Designing a minibinder for a Bacteroidales DNA-binding protein

The surface covered here, on a DNA-binding protein from Bacteroidales, runs from a group of helices across neighbouring strands to several charged loops. A 71-residue minibinder lays three helices and a long loop over it. All structures and binding effects below are model predictions, and none is an experimental finding.

Target sequence: MPFWKKMYNKKSKVYYPRAVVQGKPVETETIAKDLAKISTVSNSDVQAVLGDIAGVMHTRMSQGKSVHIKGLGYFRYTLESKGVETLDEFNFERQVKAVRVEFLPERERLSGSKSYTRALVDSDELEWIEVQGALLDEEEKV

Starting binder: DWLELLEILAEEFQKARKEMLSKFGLSDYGYDYYDYDDYDYDKNKMSFKELKEFFSELGDKAGDKVKDFLQ

The predicted pose of the binder on its target:
């Protein structure tokens, strides 16, 4: 189950929920094992194979893991939310607007341009659990 | 072997990485741990549907190398 905690954004001066990444990234080798459970490579169509990668990534990211895809970078679920000015106003279910995929590219290439994103992930597909311990700043000590 | 296929695809992924950065408005040098803001959803974020579409479109471009391996 993915975890979240209360965070404070100094730029916007609001409190918001932040998804917590649990443990080390799921590596490409583990993704390969997951794929082997749902299909065989000898009978797979190329497009079906590549579509299945996203499905396996969804499963791992839904567990609160980040996923490393060799050659691309790291992927994880994050929460799109509307912040509130006081902790008394904080309400996870009202503030969360969508689940988004965050992409952190590997450190080999340069240059890019603005892109558009509109589609929403069905946020009720995931069960979110608040991490114990009071909200501090967006950065934990250390 | 799926791991071997994913390693073959990694070369195609490296080529496609630049296109992904451009399509989603990501910046190689604009990524900075000091300036990272996970509350800013207009950058380096996509929907899961867009992620699926990216991989499906990459399949169209992967070409005969991947098909030869699958046989």
């Amino acid at each position: 189950m993915p975890f979240w905690k209360k965070m404070y954004n100094k730029k916007s001066k609001v409190y918001y929920p932040r998804a917590v990444v649990q443990g080390k990234p799921v590596e490409t080798e583990t993704i390969a094992k997951d794929l082997a459970k749902i299909s065989t490579v000898s009978n797979s169509d190329v497009q079906a194979v590549l579509g299945d990668i996203a499905g396996v990534m969804h499963t791992r990211m839904s567990q609160g893991k980040s996923v490393h895809i060799k050659g691309l970078g790291y992927f994880r679920y994050t929460l799109e939310s509307k912040g509130v000015e006081t902790l008394d106003e904080f309400n996870f279910e009202r503030q969360v607007k969508a689940v988004r995929v965050e992409f952190l590219p590997e450190r080999e290439r340069l240059s890019g341009s603005k892109s558009y994103t509109r589609a929403l992930v069905d946020s009720d597909e995931l069960e979110w659990i608040e991490v114990q311990g009071a909200l501090l700043d967006e950065e934990e000590k250390v | 072997d799926w791991l071997e296929l994913l390693e073959i695809l990694a070369e195609e992924f490296q080529k496609a990485r630049k296109e992904m950065l451009s399509k989603f408005g990501l910046s190689d040098y604009g990524y900075d741990y000091y300036d990272y803001d996970d509350y800013d959803y207009d950058k380096n974020k996509m929907s899961f549907k867009e992620l699926k579409e990216f991989f499906s479109e990459l399949g169209d471009k992967a070409g005969d190398k991947v098909k030869d391996f699958l046989q």

Each trial changes the template, meaning the best binder so far, and is compared with it.

The first trial changes Trp2 to Phe in helix 1, with Tyr29 to Arg and Asp37 to Tyr in the long loop. This variant is predicted to bind far worse. In the template, Trp2 rests on the target's Ala32, Leu35, Ala36 and Val49 and hydrogen-bonds to the backbone of its Ser39, while Asp37 bonds to the target's Asn9. The variant has no reliable placement, so the cause is unclear.

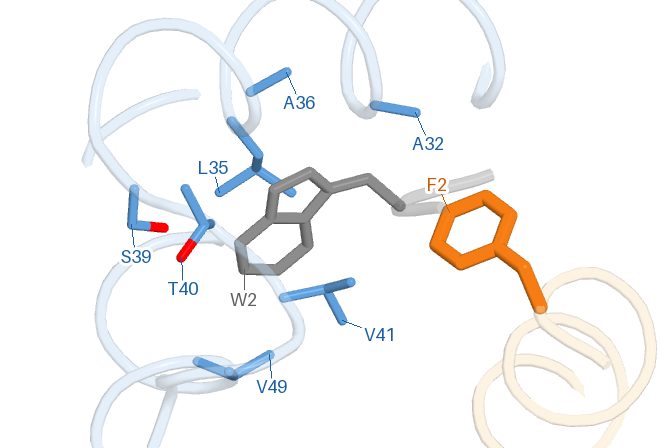
Trp2 to Phe, overlaid on the template's pose near target Ala32, Leu35 and Ser39, with the old side chain gray, the new one orange and target residues blue. Each close-up shows one of several predicted models, with close polar atoms joined by dashes; the text follows the consensus of the predictions, so the two can differ.

Trial 2 combines Tyr29 to Arg and Asp37 to Tyr with Lys49 to Glu in helix 2. Together they are expected to help greatly. Arg29 only grazes the target's Pro105, Tyr37 gives up the Asn9 bond and brushes the target's Arg18, and position 49 has no steady partner before or after. The binder also shifts, moving its Phe13 from the target's Ile69 and Gly71 onto Phe103. That aromatic packing may contribute, but no single change can take the credit. All three enter the template.

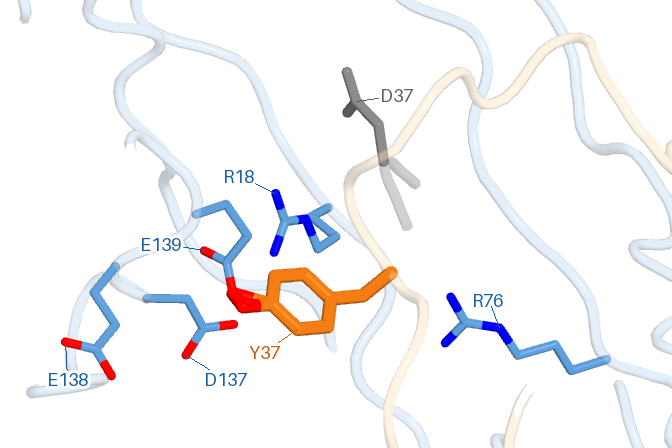
Asp37 to Tyr, shown in the new pose near target Arg18, Arg76 and Glu139.

In trial 3, Leu3 changes to Ala in helix 1 and Asp32 to Glu in the loop. The pair is predicted to be helpful. Leu3 lies against the target's Thr28 and Glu29, whereas the small alanine hardly reaches the surface. Glu32, one carbon longer than aspartate, turns a glancing contact with the target's Arg107 into a salt bridge. The pose moves too, so the bridge is only one possible reason. Both changes are kept.

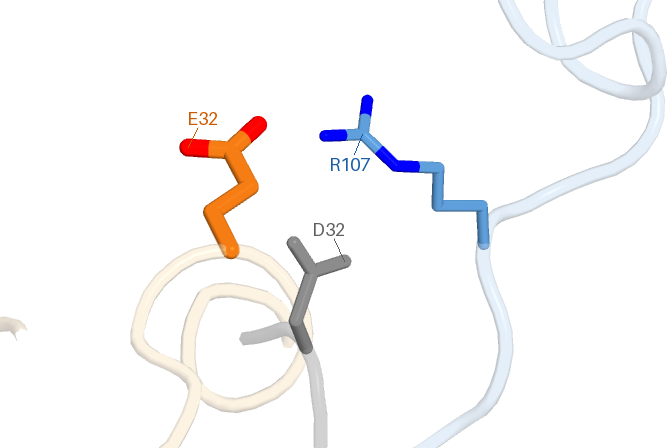
Asp32 to Glu, shown in the new pose beside target Arg107.

Trial 4 changes Glu7 to Gln in helix 1 and Asp35 to Tyr in the loop. By the model, the result is much less likely to bind. Each change removes a negative charge, but neither original residue holds a steady contact, and the variant finds no dependable pose. The contacts do not explain the loss.

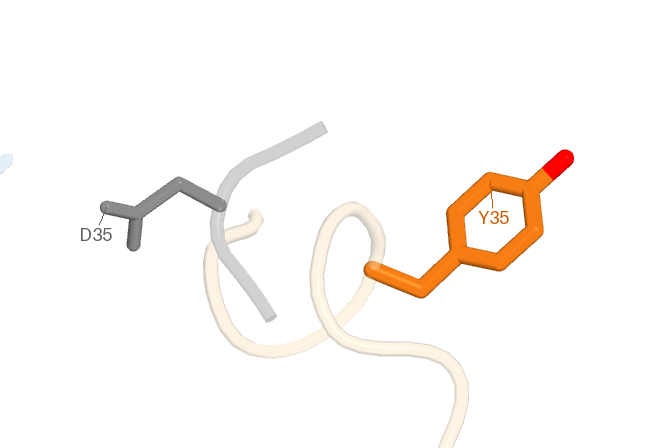
Asp35 to Tyr, overlaid on the template's pose, with no target residue close enough to draw.

Trial 5 changes Tyr31 to Leu and Asn44 to Ser in the loop, and Leu51 to Met in helix 2. The set ranks far lower. Leu31 gains packing on the target's Pro105. Ser44 keeps the backbone pairing with the target's Phe103 but loses the further hydrogen bond that asparagine makes there. Leu51 sits among the target's Ala54, Met57, Phe75 and Val101, and methionine trades Val101 for Met61. As the pose shifts, the binder's Leu6 and Leu9 lose hydrophobic contacts. Any of these losses could matter.

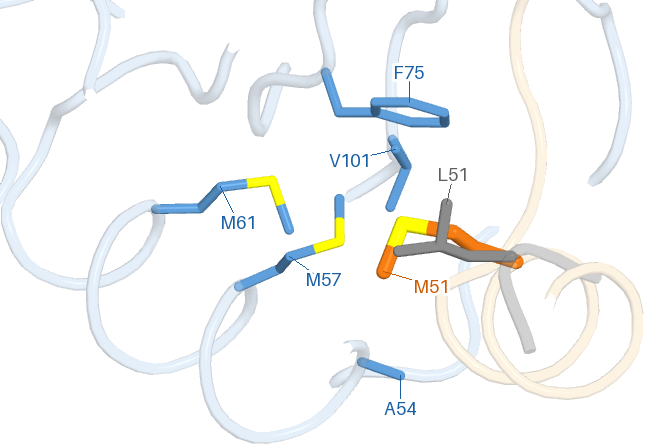
Leu51 to Met among target Ala54, Met57, Met61, Phe75 and Val101.

The changes in trial 6 are Ala10 to Leu in helix 1, Tyr31 to Ala and Leu51 to Thr. They are expected to hurt badly. Ala10 lies against the target's Gly71, where leucine may lack room, and threonine is shorter and more polar than the leucine in the hydrophobic pocket. Tyr31 has only light contacts to lose. With no trustworthy pose, the effects cannot be separated.

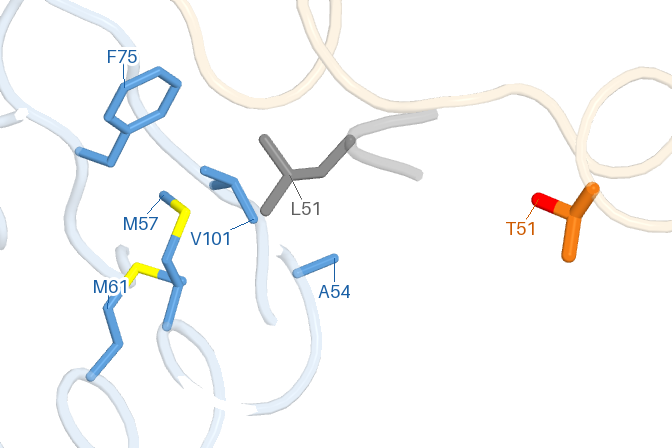
Leu51 to Thr, overlaid on the template's pose near target Met57, Phe75 and Val101.

Trial 7 changes only Glu57 to Val, in helix 2, and the design is predicted to bind better. Neither side chain touches the target steadily, so the gain has no explanation in the contacts and may be indirect. Val57 joins the template.

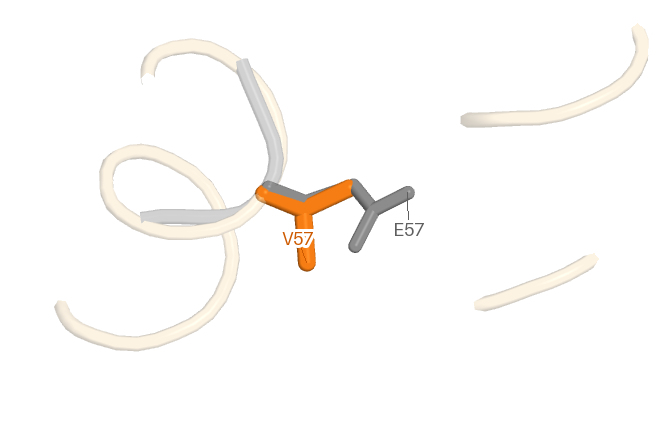
Glu57 to Val, with no target residue near enough to appear.

Trial 8 makes the single change Leu51 to Gln. It is predicted to be very harmful. The model can no longer place the binder with confidence. Glutamine is close to leucine in size, but its amide needs hydrogen-bond partners, which the side chains of the target's Ala54, Met57, Phe75 and Val101 are poorly suited to supply. This pocket appears to need a nonpolar occupant.

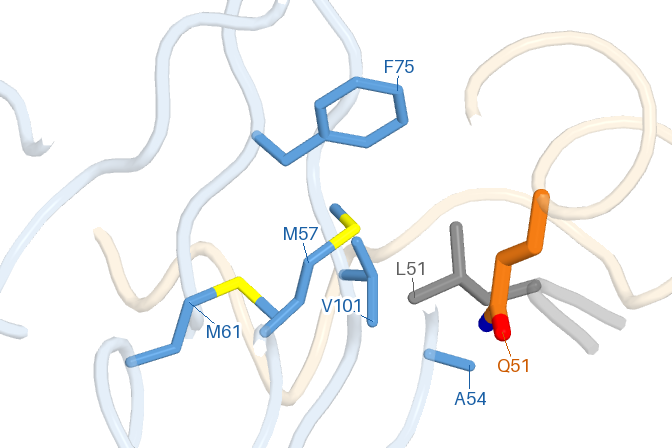
Leu51 to Gln, overlaid on the template's pose near target Ala54, Met57 and Phe75.

Trial 9 pairs Asp38 to Gln in the loop with Leu51 to Trp. Binding is predicted to be far worse. Asp38 merely skims the target's Tyr16, which casts more suspicion on the bulky tryptophan, although no firm pose emerges to confirm it. Every variant that replaces Leu51 ranks far lower, suggesting that shape matters as well as hydrophobicity, but only glutamine is tested alone.

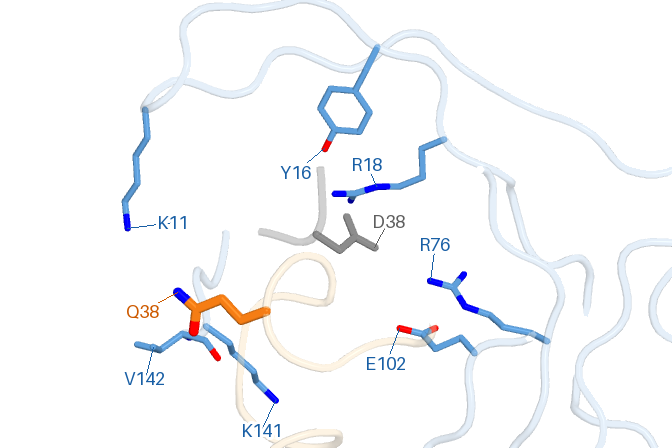
Asp38 to Gln, overlaid on the template's pose near target Tyr16, Arg18 and Arg76.

In trial 10, Trp2 changes to Phe and Glu12 to Thr, both in helix 1. The pair is predicted to be harmless, with no clear gain, so the template stays. Phenylalanine still covers the target's Ala32, Leu35, Ala36 and Ser39, missing only Val49, and position 12 remains without a partner. The smaller ring seems adequate here, so it is not a sufficient explanation for the first trial.

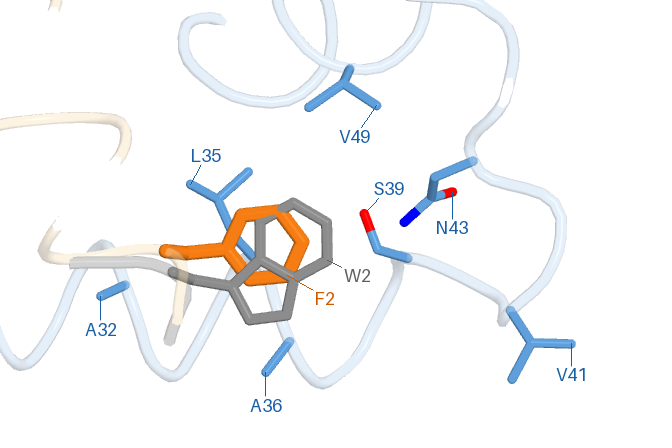
Trp2 to Phe against target Ala32, Leu35, Ala36 and Ser39.

Trial 11 takes Asp35 to Tyr alone. It ranks level with the template and is not kept. Only a faint contact with the target's Lys141 disappears. This points to Glu7 to Gln, or to the combination, as the trouble in trial 4, though the template has since changed.

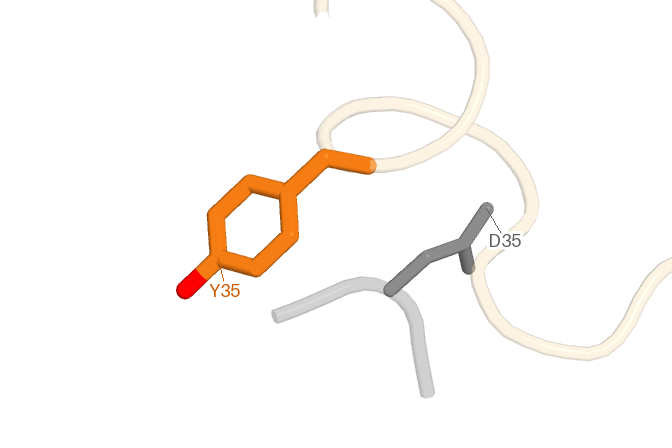
Asp35 to Tyr, shown in the new pose with no target residue close by.

Trial 12 joins Trp2 to Phe with Asp35 to Tyr. These are expected neither to help nor to hurt. Phe2 holds the same helical patch, reaching the target's Val41 in place of Val49, and Tyr35 again finds no partner.

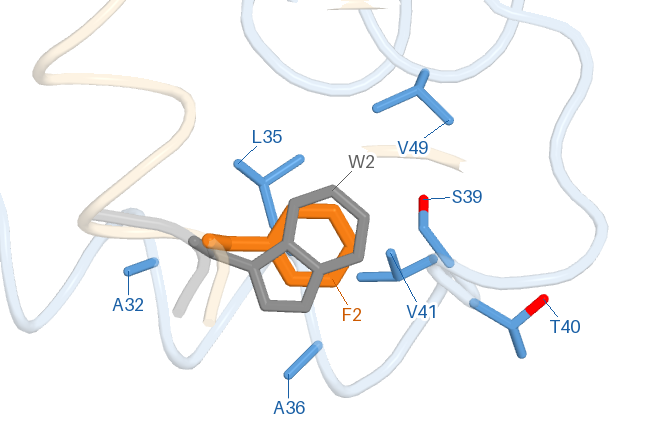
Trp2 to Phe near target Leu35, Ser39, Val41 and Val49.

Trial 13 changes Glu4 to Lys in helix 1. By the model, the binder is about as likely to bind as before. Neither residue engages the target, which probably explains why reversing the charge matters so little.

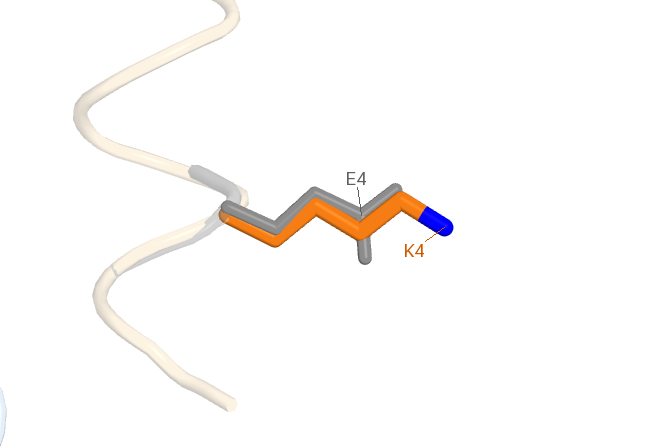
Glu4 to Lys, with no target residue in drawing range.

Trial 14 combines Asp35 to Tyr with Asp60 to Asn and Lys61 to Leu in helix 2. The ranking is essentially unchanged. Asn60 forms a hydrogen bond to the target's Gln47, which aspartate only brushes, while Tyr35 and Leu61 make no lasting contact. An added hydrogen bond need not improve a design, perhaps because it replaces bonds to water.

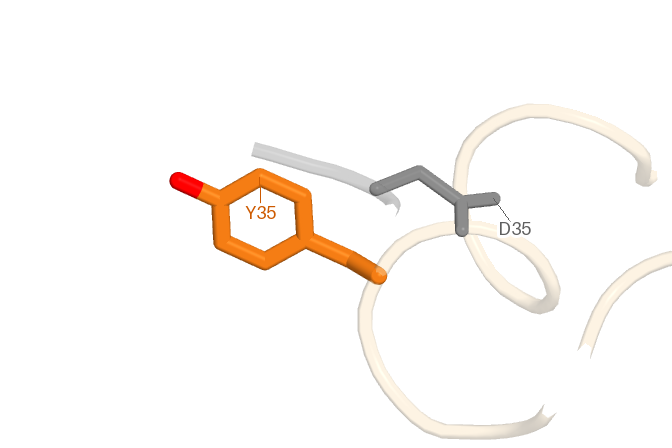
Asp35 to Tyr in the new pose, without any nearby target residue.

In trial 15, Phe48 changes to Lys in helix 2. This is expected to hurt severely. The ring lies on the target's Ala54 and His58, next to the pocket holding the binder's Leu51. A flexible, charged lysine probably cannot replace that flat nonpolar face, and the variant has no convincing pose.

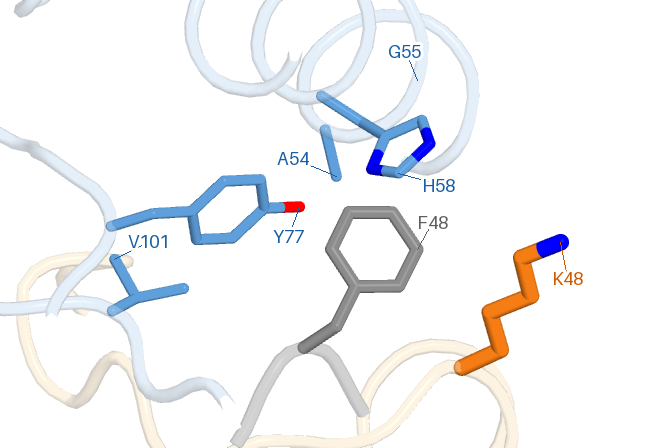
Phe48 to Lys, overlaid on the template's pose near target Ala54, His58 and Tyr77.

Trial 16 brings together Trp2 to Phe, Asp35 to Tyr and, also in the loop, Tyr41 to Asp. The variant is predicted to bind about as well as the template. Phe2 again keeps most of the tryptophan's packing, and position 41 has no steady contact as either residue.

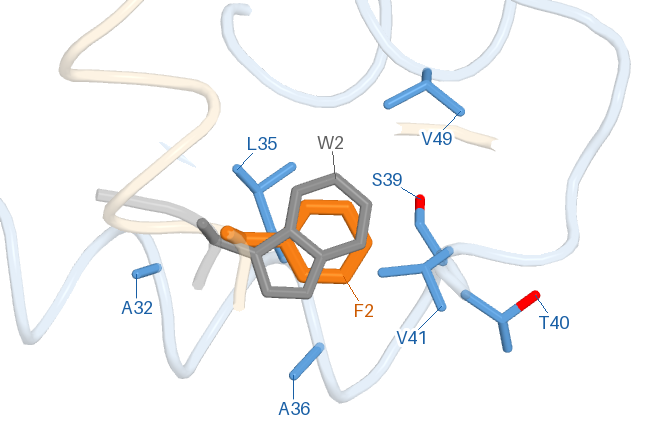
Trp2 to Phe beside target Ala32, Leu35, Ala36 and Ser39.

Trial 17 changes Leu70 to Lys in helix 3. The design becomes much less likely to bind, by the model. Leucine nestles against the target's Val46 and Val49, while lysine makes no stable contact. The binder shifts, its Leu6 leaving the target's Ala32 and its Arg17 leaving the target's Glu108. The valines probably disfavor a charged neighbour, and the disturbance reaches helix 1.

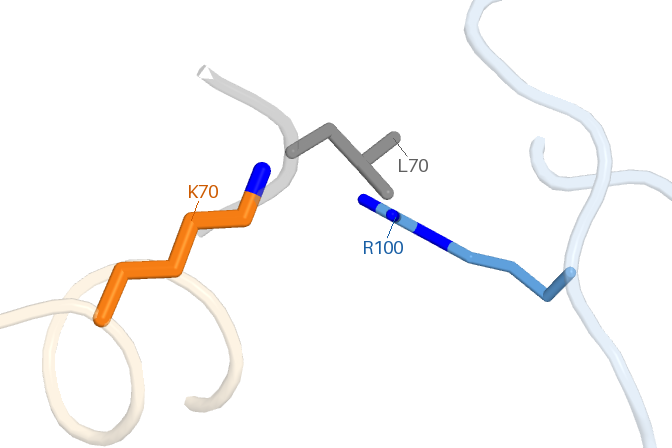
Leu70 to Lys, shown in the new pose near target Arg100.

Trial 18 changes Glu32 to Thr and Asp35 to Glu. The two are predicted to be harmless but no improvement. Neither new residue holds the target, and in this template Glu32 has no steady contact either. Its salt bridge to the target's Arg107 therefore looks intermittent and dispensable.

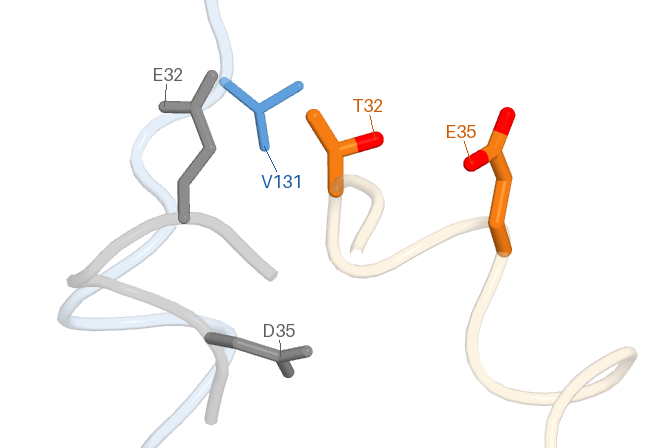
Glu32 to Thr and Asp35 to Glu, shown in the new pose with target Val131.

Trial 19 changes Gly30 to Ser and Met46 to Ala, both in the loop. The variant ranks much lower. Met46 pairs its backbone with the target's Val101 and lays its side chain on the target's Phe103. Alanine could keep the pairing but probably not the packing. Serine may also restrict the loop where Gly30 passes the target's Leu104 and Pro105. No credible pose is found, and either change could be responsible.

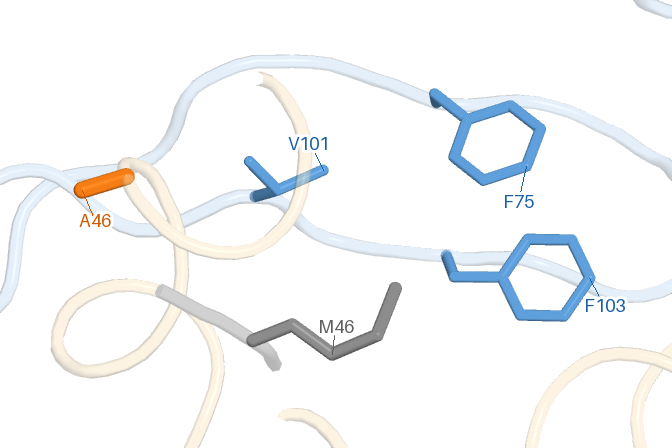
Met46 to Ala, overlaid on the template's pose near target Phe75, Val101 and Phe103.

The best design is the template from trial 7. It carries Leu3 to Ala, Tyr29 to Arg, Asp32 to Glu, Asp37 to Tyr, Lys49 to Glu and Glu57 to Val. It is predicted to bind far better than the start, with a confidently modelled interface in which Tyr37 lies along the target's Glu140, Lys141 and Val142.

Final binder: DWAELLEILAEEFQKARKEMLSKFGLSDRGYEYYDYYDYDYDKNKMSFEELKEFFSVLGDKAGDKVKDFLQ

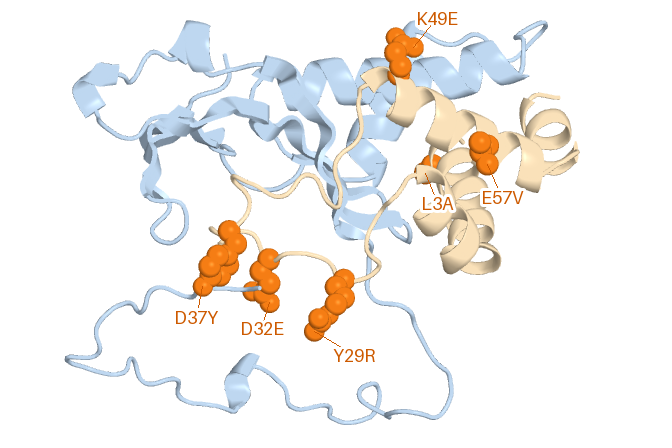
The final complex, with the target pale blue, the binder pale orange and side chains that differ from the start as orange spheres.

The predictions favor a binder that covers this target's hydrophobic patches with well-fitted nonpolar side chains. The clearest cases are Leu51 in the pocket by the target's Met57 and Phe75, Phe48 on its Ala54 and His58, and Leu70 on its Val46 and Val49. Binder position 2 accepts either tryptophan or phenylalanine. Leu6, Leu9, Phe13, Phe54 and Phe55 extend the binder's packing, though they are untested.

On weaker evidence, the predictions favor keeping the binder's Ala10 small, and its Asn44 and Met46 paired with the target strand at Phe103 and Val101. Binder positions 4, 12, 35 and 41 tolerate the replacements tried. The changes to avoid are those that put a polar or charged group at position 48, 51 or 70, and probably any that alter the shape of Leu51.